The surface this binder covers is built from helices and neighbouring loops, with many nonpolar side chains and some charged ones. It belongs to the target, a CXXX repeat peptide modification system protein from Bacillales. The binder is a 69-residue minibinder.

Target sequence: MSEHSKSIEIYGQCVDDFEVSPFESVDMLHRRSTLEKAIQELNYEERMKLLSYDMQLIKNAKNMAKHIGEIYDFSLSEEPLSQWWWHLDKVANGNISFHLSPELESDVAI

Starting binder: QIFRINIEELPLSNGLIHILARRLMEVAPENDEEARRLYSAVVEAVKRGDRDKAKRLLQRLFERVEELQ

Predicted starting complex, target first:
Amino acid sequence: MSEHSKSIEIYGQCVDDFEVSPFESVDMLHRRSTLEKAIQELNYEERMKLLSYDMQLIKNAKNMAKHIGEIYDFSLSEEPLSQWWWHLDKVANGNISFHLSPELESDVAI
Amino acid sequence: QIFRINIEELPLSNGLIHILARRLMEVAPENDEEARRLYSAVVEAVKRGDRDKAKRLLQRLFERVEELQ
């Protein structure tokens, strides 16, 4: 088992855990950022597990934003919107909007 | 376990739909033309603001990627 596999399992335990303190839930956000940096090192099973846990976090975004929001001000997050886990308040409201779509796909392809 | 979450039920904005679609393409075999077609269709639906269609197409892309493994 690689170190990434264990970290993914810990992340998966955190995405729906509201019994821990909000500080531990913020630690989950830092863990997800570290996993993003390692994404190219993950095999298929690990990538699909991470994607499944990401979808669980998105499903829980309203409640998790409320939980973390007790000690963290999402409106002050300076992280890129592509790191959506640092913007769970916007995820919950359906308000993730940014300029990456045209630059990354259609404009580059031409 | 992957199908335990229905993508149409998620609170997905257009930006997040695009992010998830890109993640799926990073997992898909590079040569799969159907996955590429579905990805392009997701991006086009996002660009047109058709969120419901984009979410349905994202679900289909997700299913295609799973079939390929």

At the outset, the binder's N-terminal loop runs across target M55, I58 and K59, its first helix reaches from target F98 to R47, and its third helix meets target M48 and L51. All structures and outcomes here come from computer prediction, and none is measured. Each mutant is made from, and compared with, the best design so far, called the parent. Mutations are always in the binder.

Q: Is the S40R mutant predicted to be a worse binder than the parent?

A: No, it is predicted to bind about the same. The serine in helix 2 has no lasting contact with the target, while the longer arginine reaches target V108. That contact seems to add little, and the parent stays.

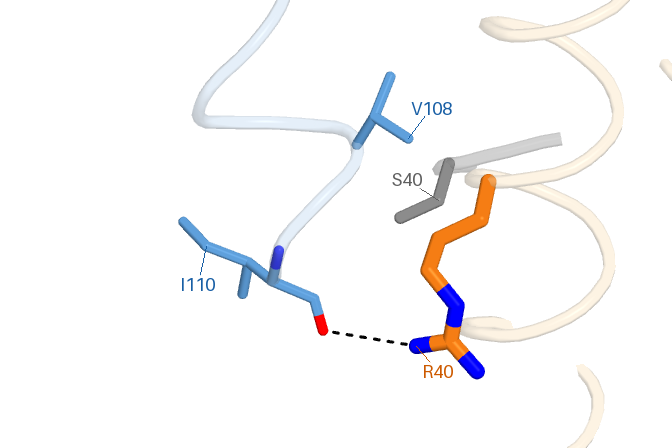
S40R near target V108 and I110, with the old side chain gray, the new one orange and target residues blue. Dashes in these pictures mark polar contacts in a single prediction; the discussion ignores those that don't recur across predictions.

Q: Is L12Y + H18N favourable or unfavourable for predicted binding?

A: Strongly unfavourable. Binder L12, in the loop, rests against target I58, whereas tyrosine only grazes target G94. In helix 1, asparagine gives up the histidine's contacts with target L100 and E105. A new salt bridge from binder E9 to target K59 apparently cannot compensate, and either mutation could be responsible.

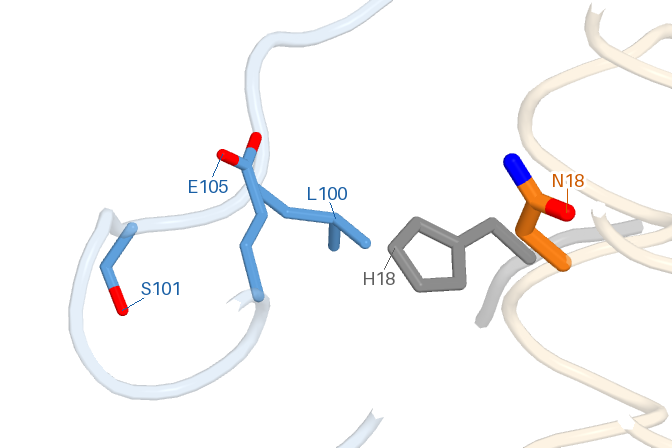
H18N with target L100, S101 and E105.

Q: Is the L10W mutant expected to bind less well than the parent?

A: Yes, much weaker binding is expected. Leucine and tryptophan both lie against target M55 and K59, so the contacts do not explain the drop. Possibly the bulky ring fits this part of the loop poorly.

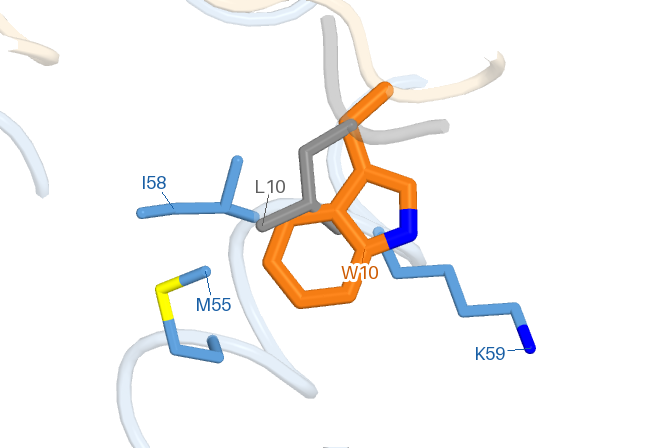
L10W beside target M55, I58 and K59.

Q: Is S13L a neutral change as far as modelled binding goes?

A: No, it is highly detrimental. This loop serine touches target I96 and hydrogen-bonds to its backbone. Leucine has no hydroxyl and keeps no stable contact, and the binder sits differently on the target. The serine probably helps hold the loop in place.

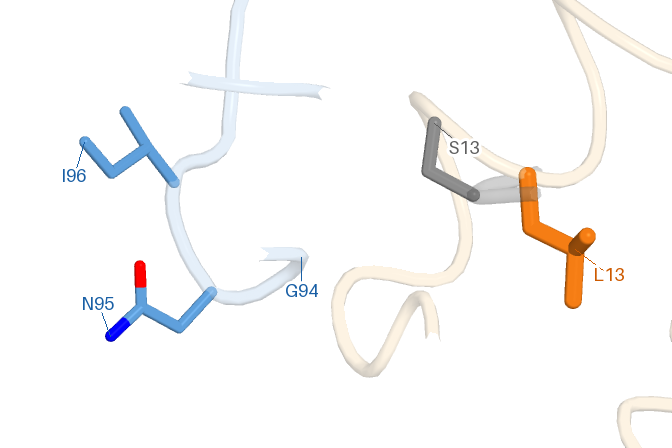
S13L with target G94, N95 and I96.

Q: Is R22K predicted to leave the design a worse binder than the parent?

A: No, predicted binding is about the same. The arginine in helix 1 only brushes target L104 and E105, and lysine makes no persistent contact. With the positive charge preserved, there seems to be little to lose.

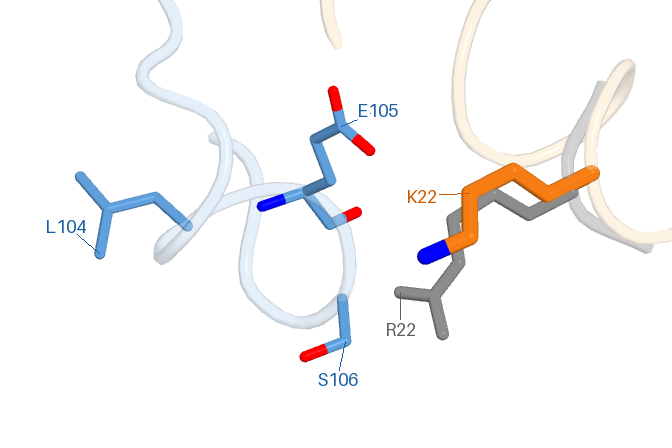
R22K near target L104, E105 and S106.

Q: Does F62Y count as favourable or unfavourable for modelled binding?

A: Favourable, by prediction. The phenylalanine in helix 3 sits against target M48 and L51. Tyrosine keeps both contacts and also reaches target M55, so the added hydroxyl plausibly lets the side chain cover more of this target helix. F62Y is carried forward as the new parent.

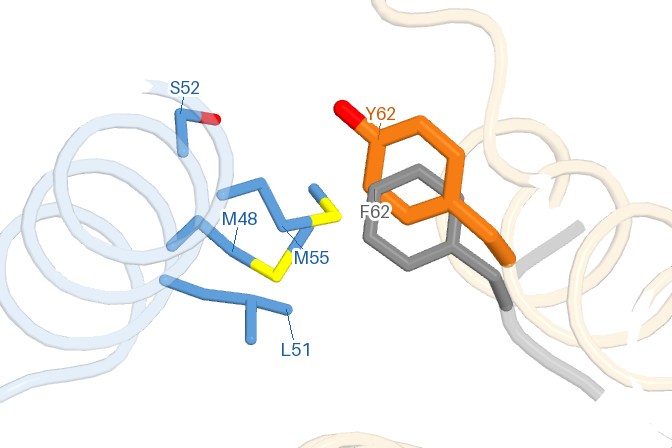
F62Y with target M48, L51, S52 and M55.

Q: Is the V27A mutant expected to bind more weakly than the parent?

A: No, comparable binding is predicted. The valine in helix 1 contacts target Y44 and R47, and alanine meets both, along with target M48. Binder R23 meanwhile trades a salt bridge with target D54 for one with target E36. A small side chain appears sufficient at position 27, but the parent keeps valine.

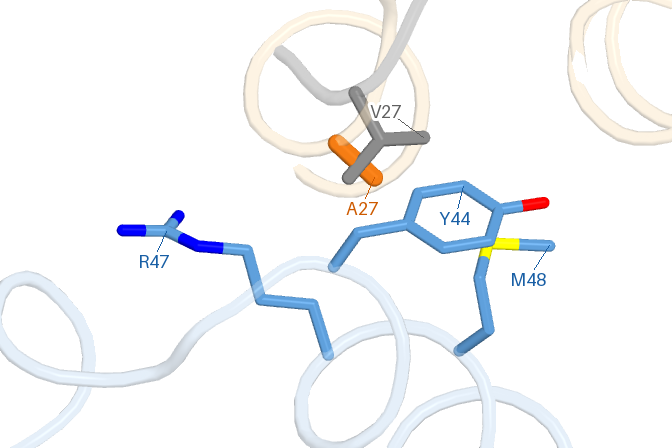
V27A beside target Y44, R47 and M48.

Q: Is V27Y neutral for predicted binding?

A: No, it does considerable harm. Tyrosine keeps the contact with target R47 but leaves target Y44 for I39 and L51. The binder shifts, separating its L16, I19 and R23 from target I96, L100 and L51, respectively. Since alanine is tolerated here, the likely problem is a ring too large to fit without moving the helix.

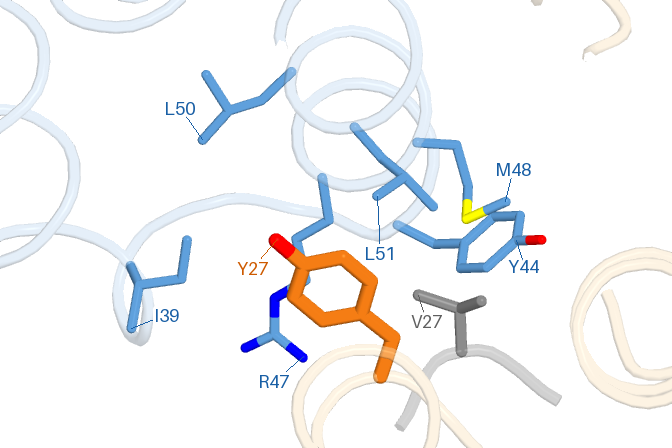
V27Y among target I39, Y44, R47 and L51.

Q: Is the design predicted to be a poorer binder than the parent after Q69N?

A: No, its computed binding is much the same. The binder's C-terminal glutamine leans on target Y44 and hydrogen-bonds to it. The shorter asparagine stays in contact without that bond, which suggests the bond is worth little. The mutation is not kept.

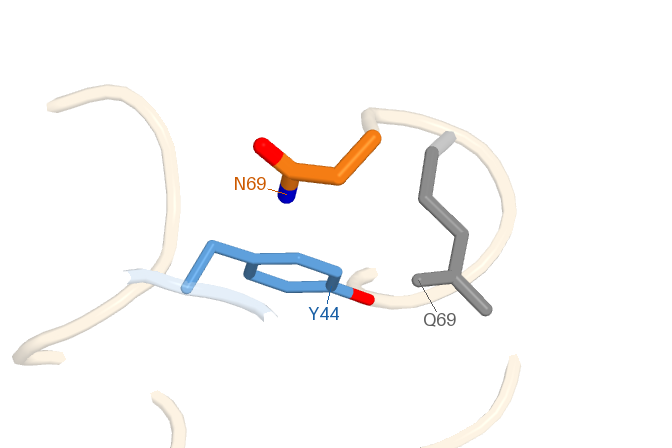
Q69N next to target Y44.

Q: Is F3Y + Q69N favourable or unfavourable for computed binding?

A: Neither; it looks neutral in the prediction. In the N-terminal loop, tyrosine reaches target S52, where phenylalanine has no regular partner. The asparagine again touches target Y44 without a hydrogen bond. Because Q69N alone is neutral, F3Y also seems to contribute little.

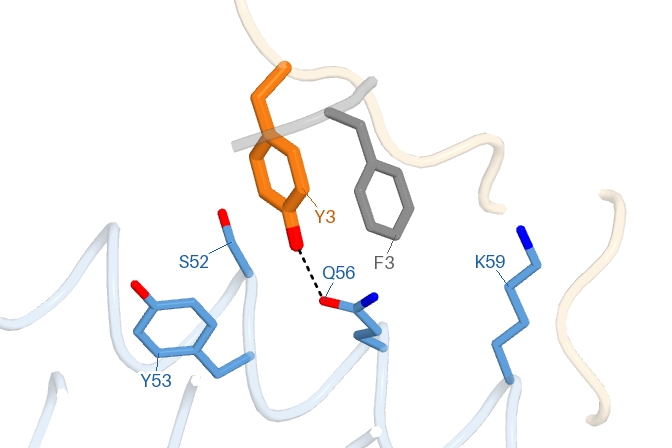
F3Y with target S52, Y53, Q56 and K59.

Q: Should the L16S mutant be expected to bind less well than the parent?

A: Yes, far weaker binding is expected. The leucine in helix 1 nestles among target W84, V91 and I96. With serine, the binder cannot be placed reliably, so its new contacts are unknown. A small polar side chain presumably leaves this hydrophobic patch unfilled.

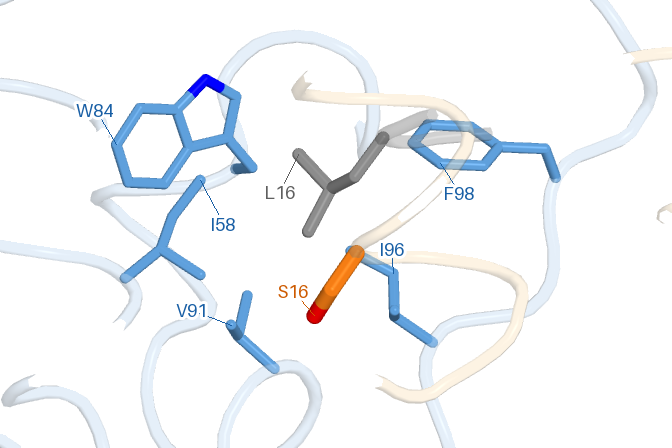
L16S among target I58, W84, V91, I96 and F98.

Q: As far as modelled binding goes, is P11N + L12M a neutral change?

A: No, it is predicted to be detrimental. Binder P11 and L12 both touch target I58. Methionine preserves its contact, while asparagine instead hydrogen-bonds to the backbone of target A92, and binder L16 loses target V91 and I96. Removing the rigid proline may reshape the loop, although this mutant cannot separate the two mutations.

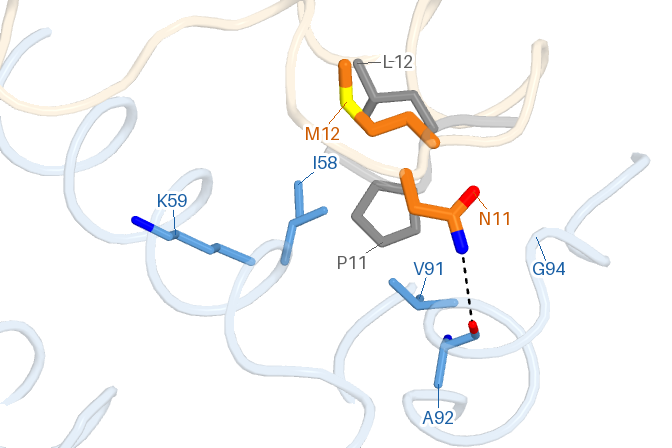
P11N + L12M with target I58, V91 and A92.

Q: Is F3N + L10D expected to make a worse binder than the parent?

A: Yes, it is predicted to bind far worse. Asparagine skims target S52 from a previously unengaged position. Aspartate still touches target M55 but loses the leucine's contact with target K59, despite their opposite charges, and binder I7 comes away from target M55. A charge beside this nonpolar surface is a plausible cause, but L10D is not tested alone.

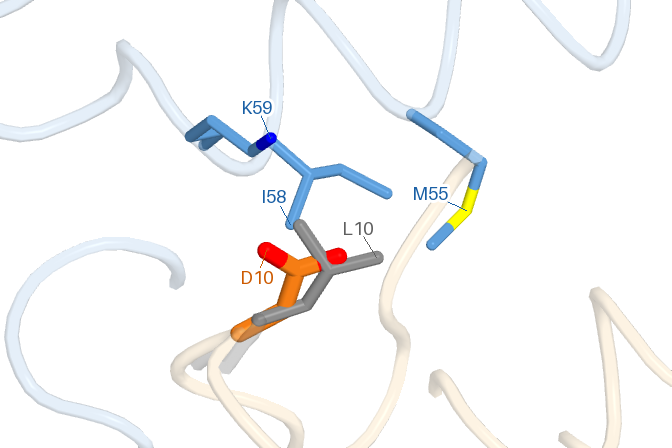
L10D beside target M55, I58 and K59.

Q: Is the modelled effect of S13V on binding favourable or unfavourable?

A: Very unfavourable. Valine touches target G94 but loses the serine's contact and hydrogen bond with target I96. Two nonpolar replacements of different sizes, leucine and valine, both fare badly, which points to a need for the serine hydroxyl.

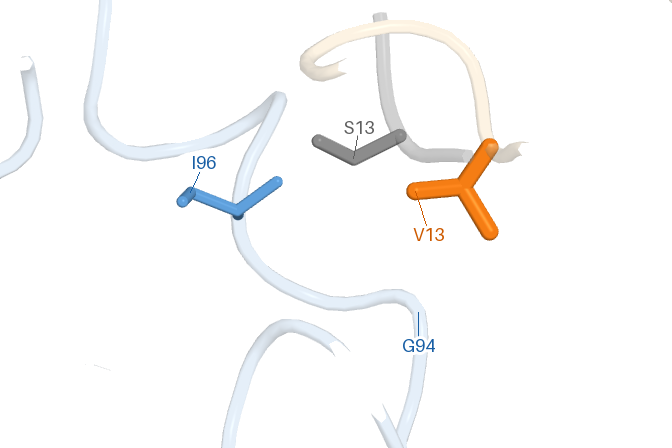
S13V near target G94 and I96.

Q: Would the L10Y mutant be expected to bind less well than the parent?

A: Yes, it is predicted to bind much more weakly. Tyrosine retains the leucine's contacts with target M55 and K59, yet binder I7, L16 and R23 lose target M55, I96 and L51, respectively. Together with L10W, this suggests that a large aromatic ring can reach the same neighbours without matching the fit of leucine.

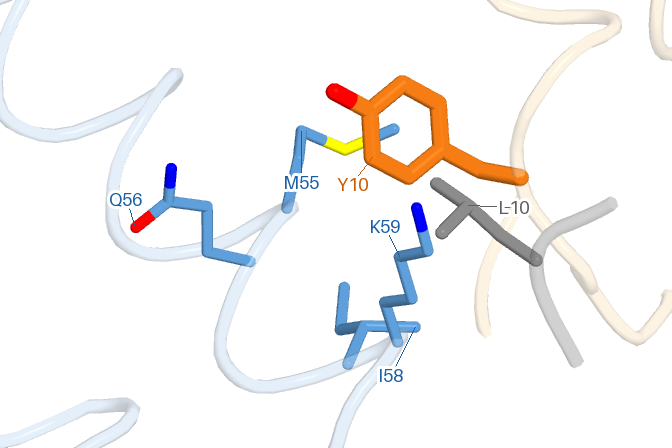
L10Y with target M55, Q56, I58 and K59.

Q: Is P11L neutral where computed binding is concerned?

A: No, it weakens predicted binding. Leucine lies against target N93 and G94 instead of the proline's partner, target I58. Binder R23 switches its salt bridge from target D54 to E36, and binder E26 loses its bridge to target R47. Both replacements of P11 abandon target I58, consistent with proline shaping the loop to meet it.

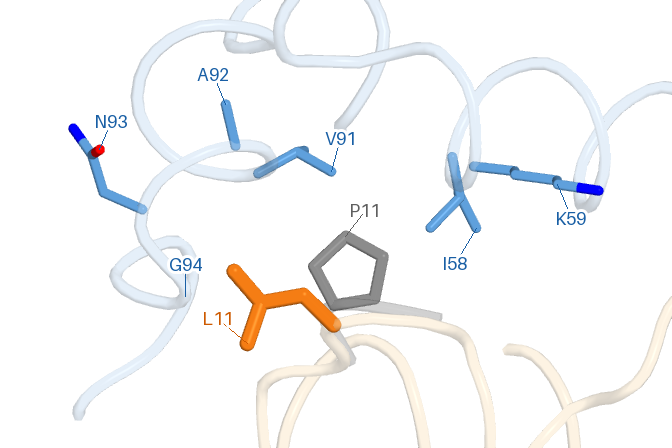
P11L near target I58, A92, N93 and G94.

Q: Is the G15P + E26D mutant expected to be a worse binder than the parent?

A: No, it is predicted to bind better, and both mutations are kept. Early in helix 1, proline settles against target F98, which glycine hardly reaches. Further along, the shorter aspartate gives up the glutamate's salt bridge with target R47 and only brushes target Y44 and R47. Elsewhere, binder P11 gains target A92 and binder Y39 hydrogen-bonds to target D107, while binder V27 and Q69 lose target Y44. Proline may add nonpolar contact and steady the start of the helix, but neither mutation can be credited alone.

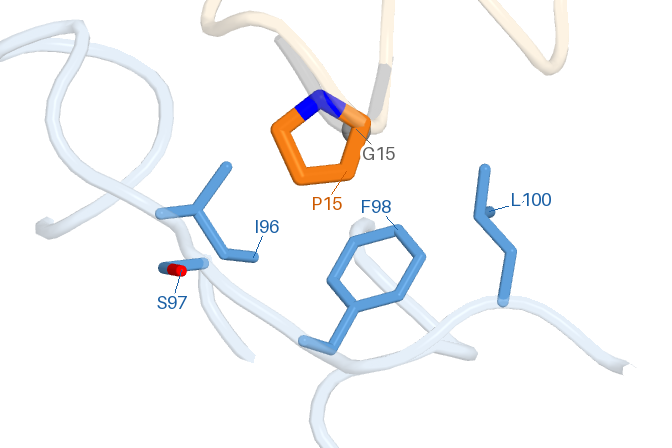
G15P with target I96, S97, F98 and L100.

The best design overall carries G15P + E26D + F62Y. It is predicted to bind far better than the starting binder, and its interface is modelled with confidence.

Final binder: QIFRINIEELPLSNPLIHILARRLMDVAPENDEEARRLYSAVVEAVKRGDRDKAKRLLQRLYERVEELQ

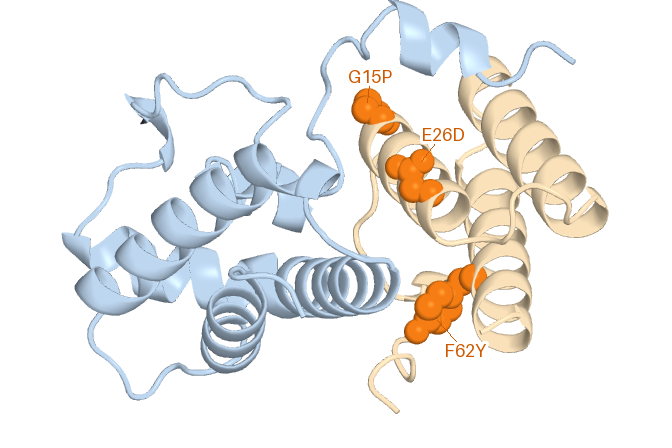
The whole final complex, with the target pale blue, the binder pale orange and side chains that differ from the start as orange spheres.

For this target, the predictions favour closely fitted nonpolar side chains around a well-placed hydrogen bond. In the binder's loop, that means leucine at 10 against target M55 and K59, proline at 11 against target I58, and serine at 13 bonding to the backbone of target I96. Leucine at 12 also seems worth keeping, though it is only changed alongside other mutations. In the helices, they favour leucine at 16 among target W84, V91 and I96, a small residue at 27, and tyrosine at 62 against target M48 and M55. Proline at 15 and aspartate at 26 are supported as a pair.

Binder positions 3, 22, 40 and 69 appear more forgiving, accepting F3Y, R22K, S40R and Q69N with little predicted effect. The changes to avoid, on these predictions, are large aromatic rings at 10 or 27, nonpolar replacements at 13, a small polar residue at 16, loss of proline at 11 and probably a negative charge at 10.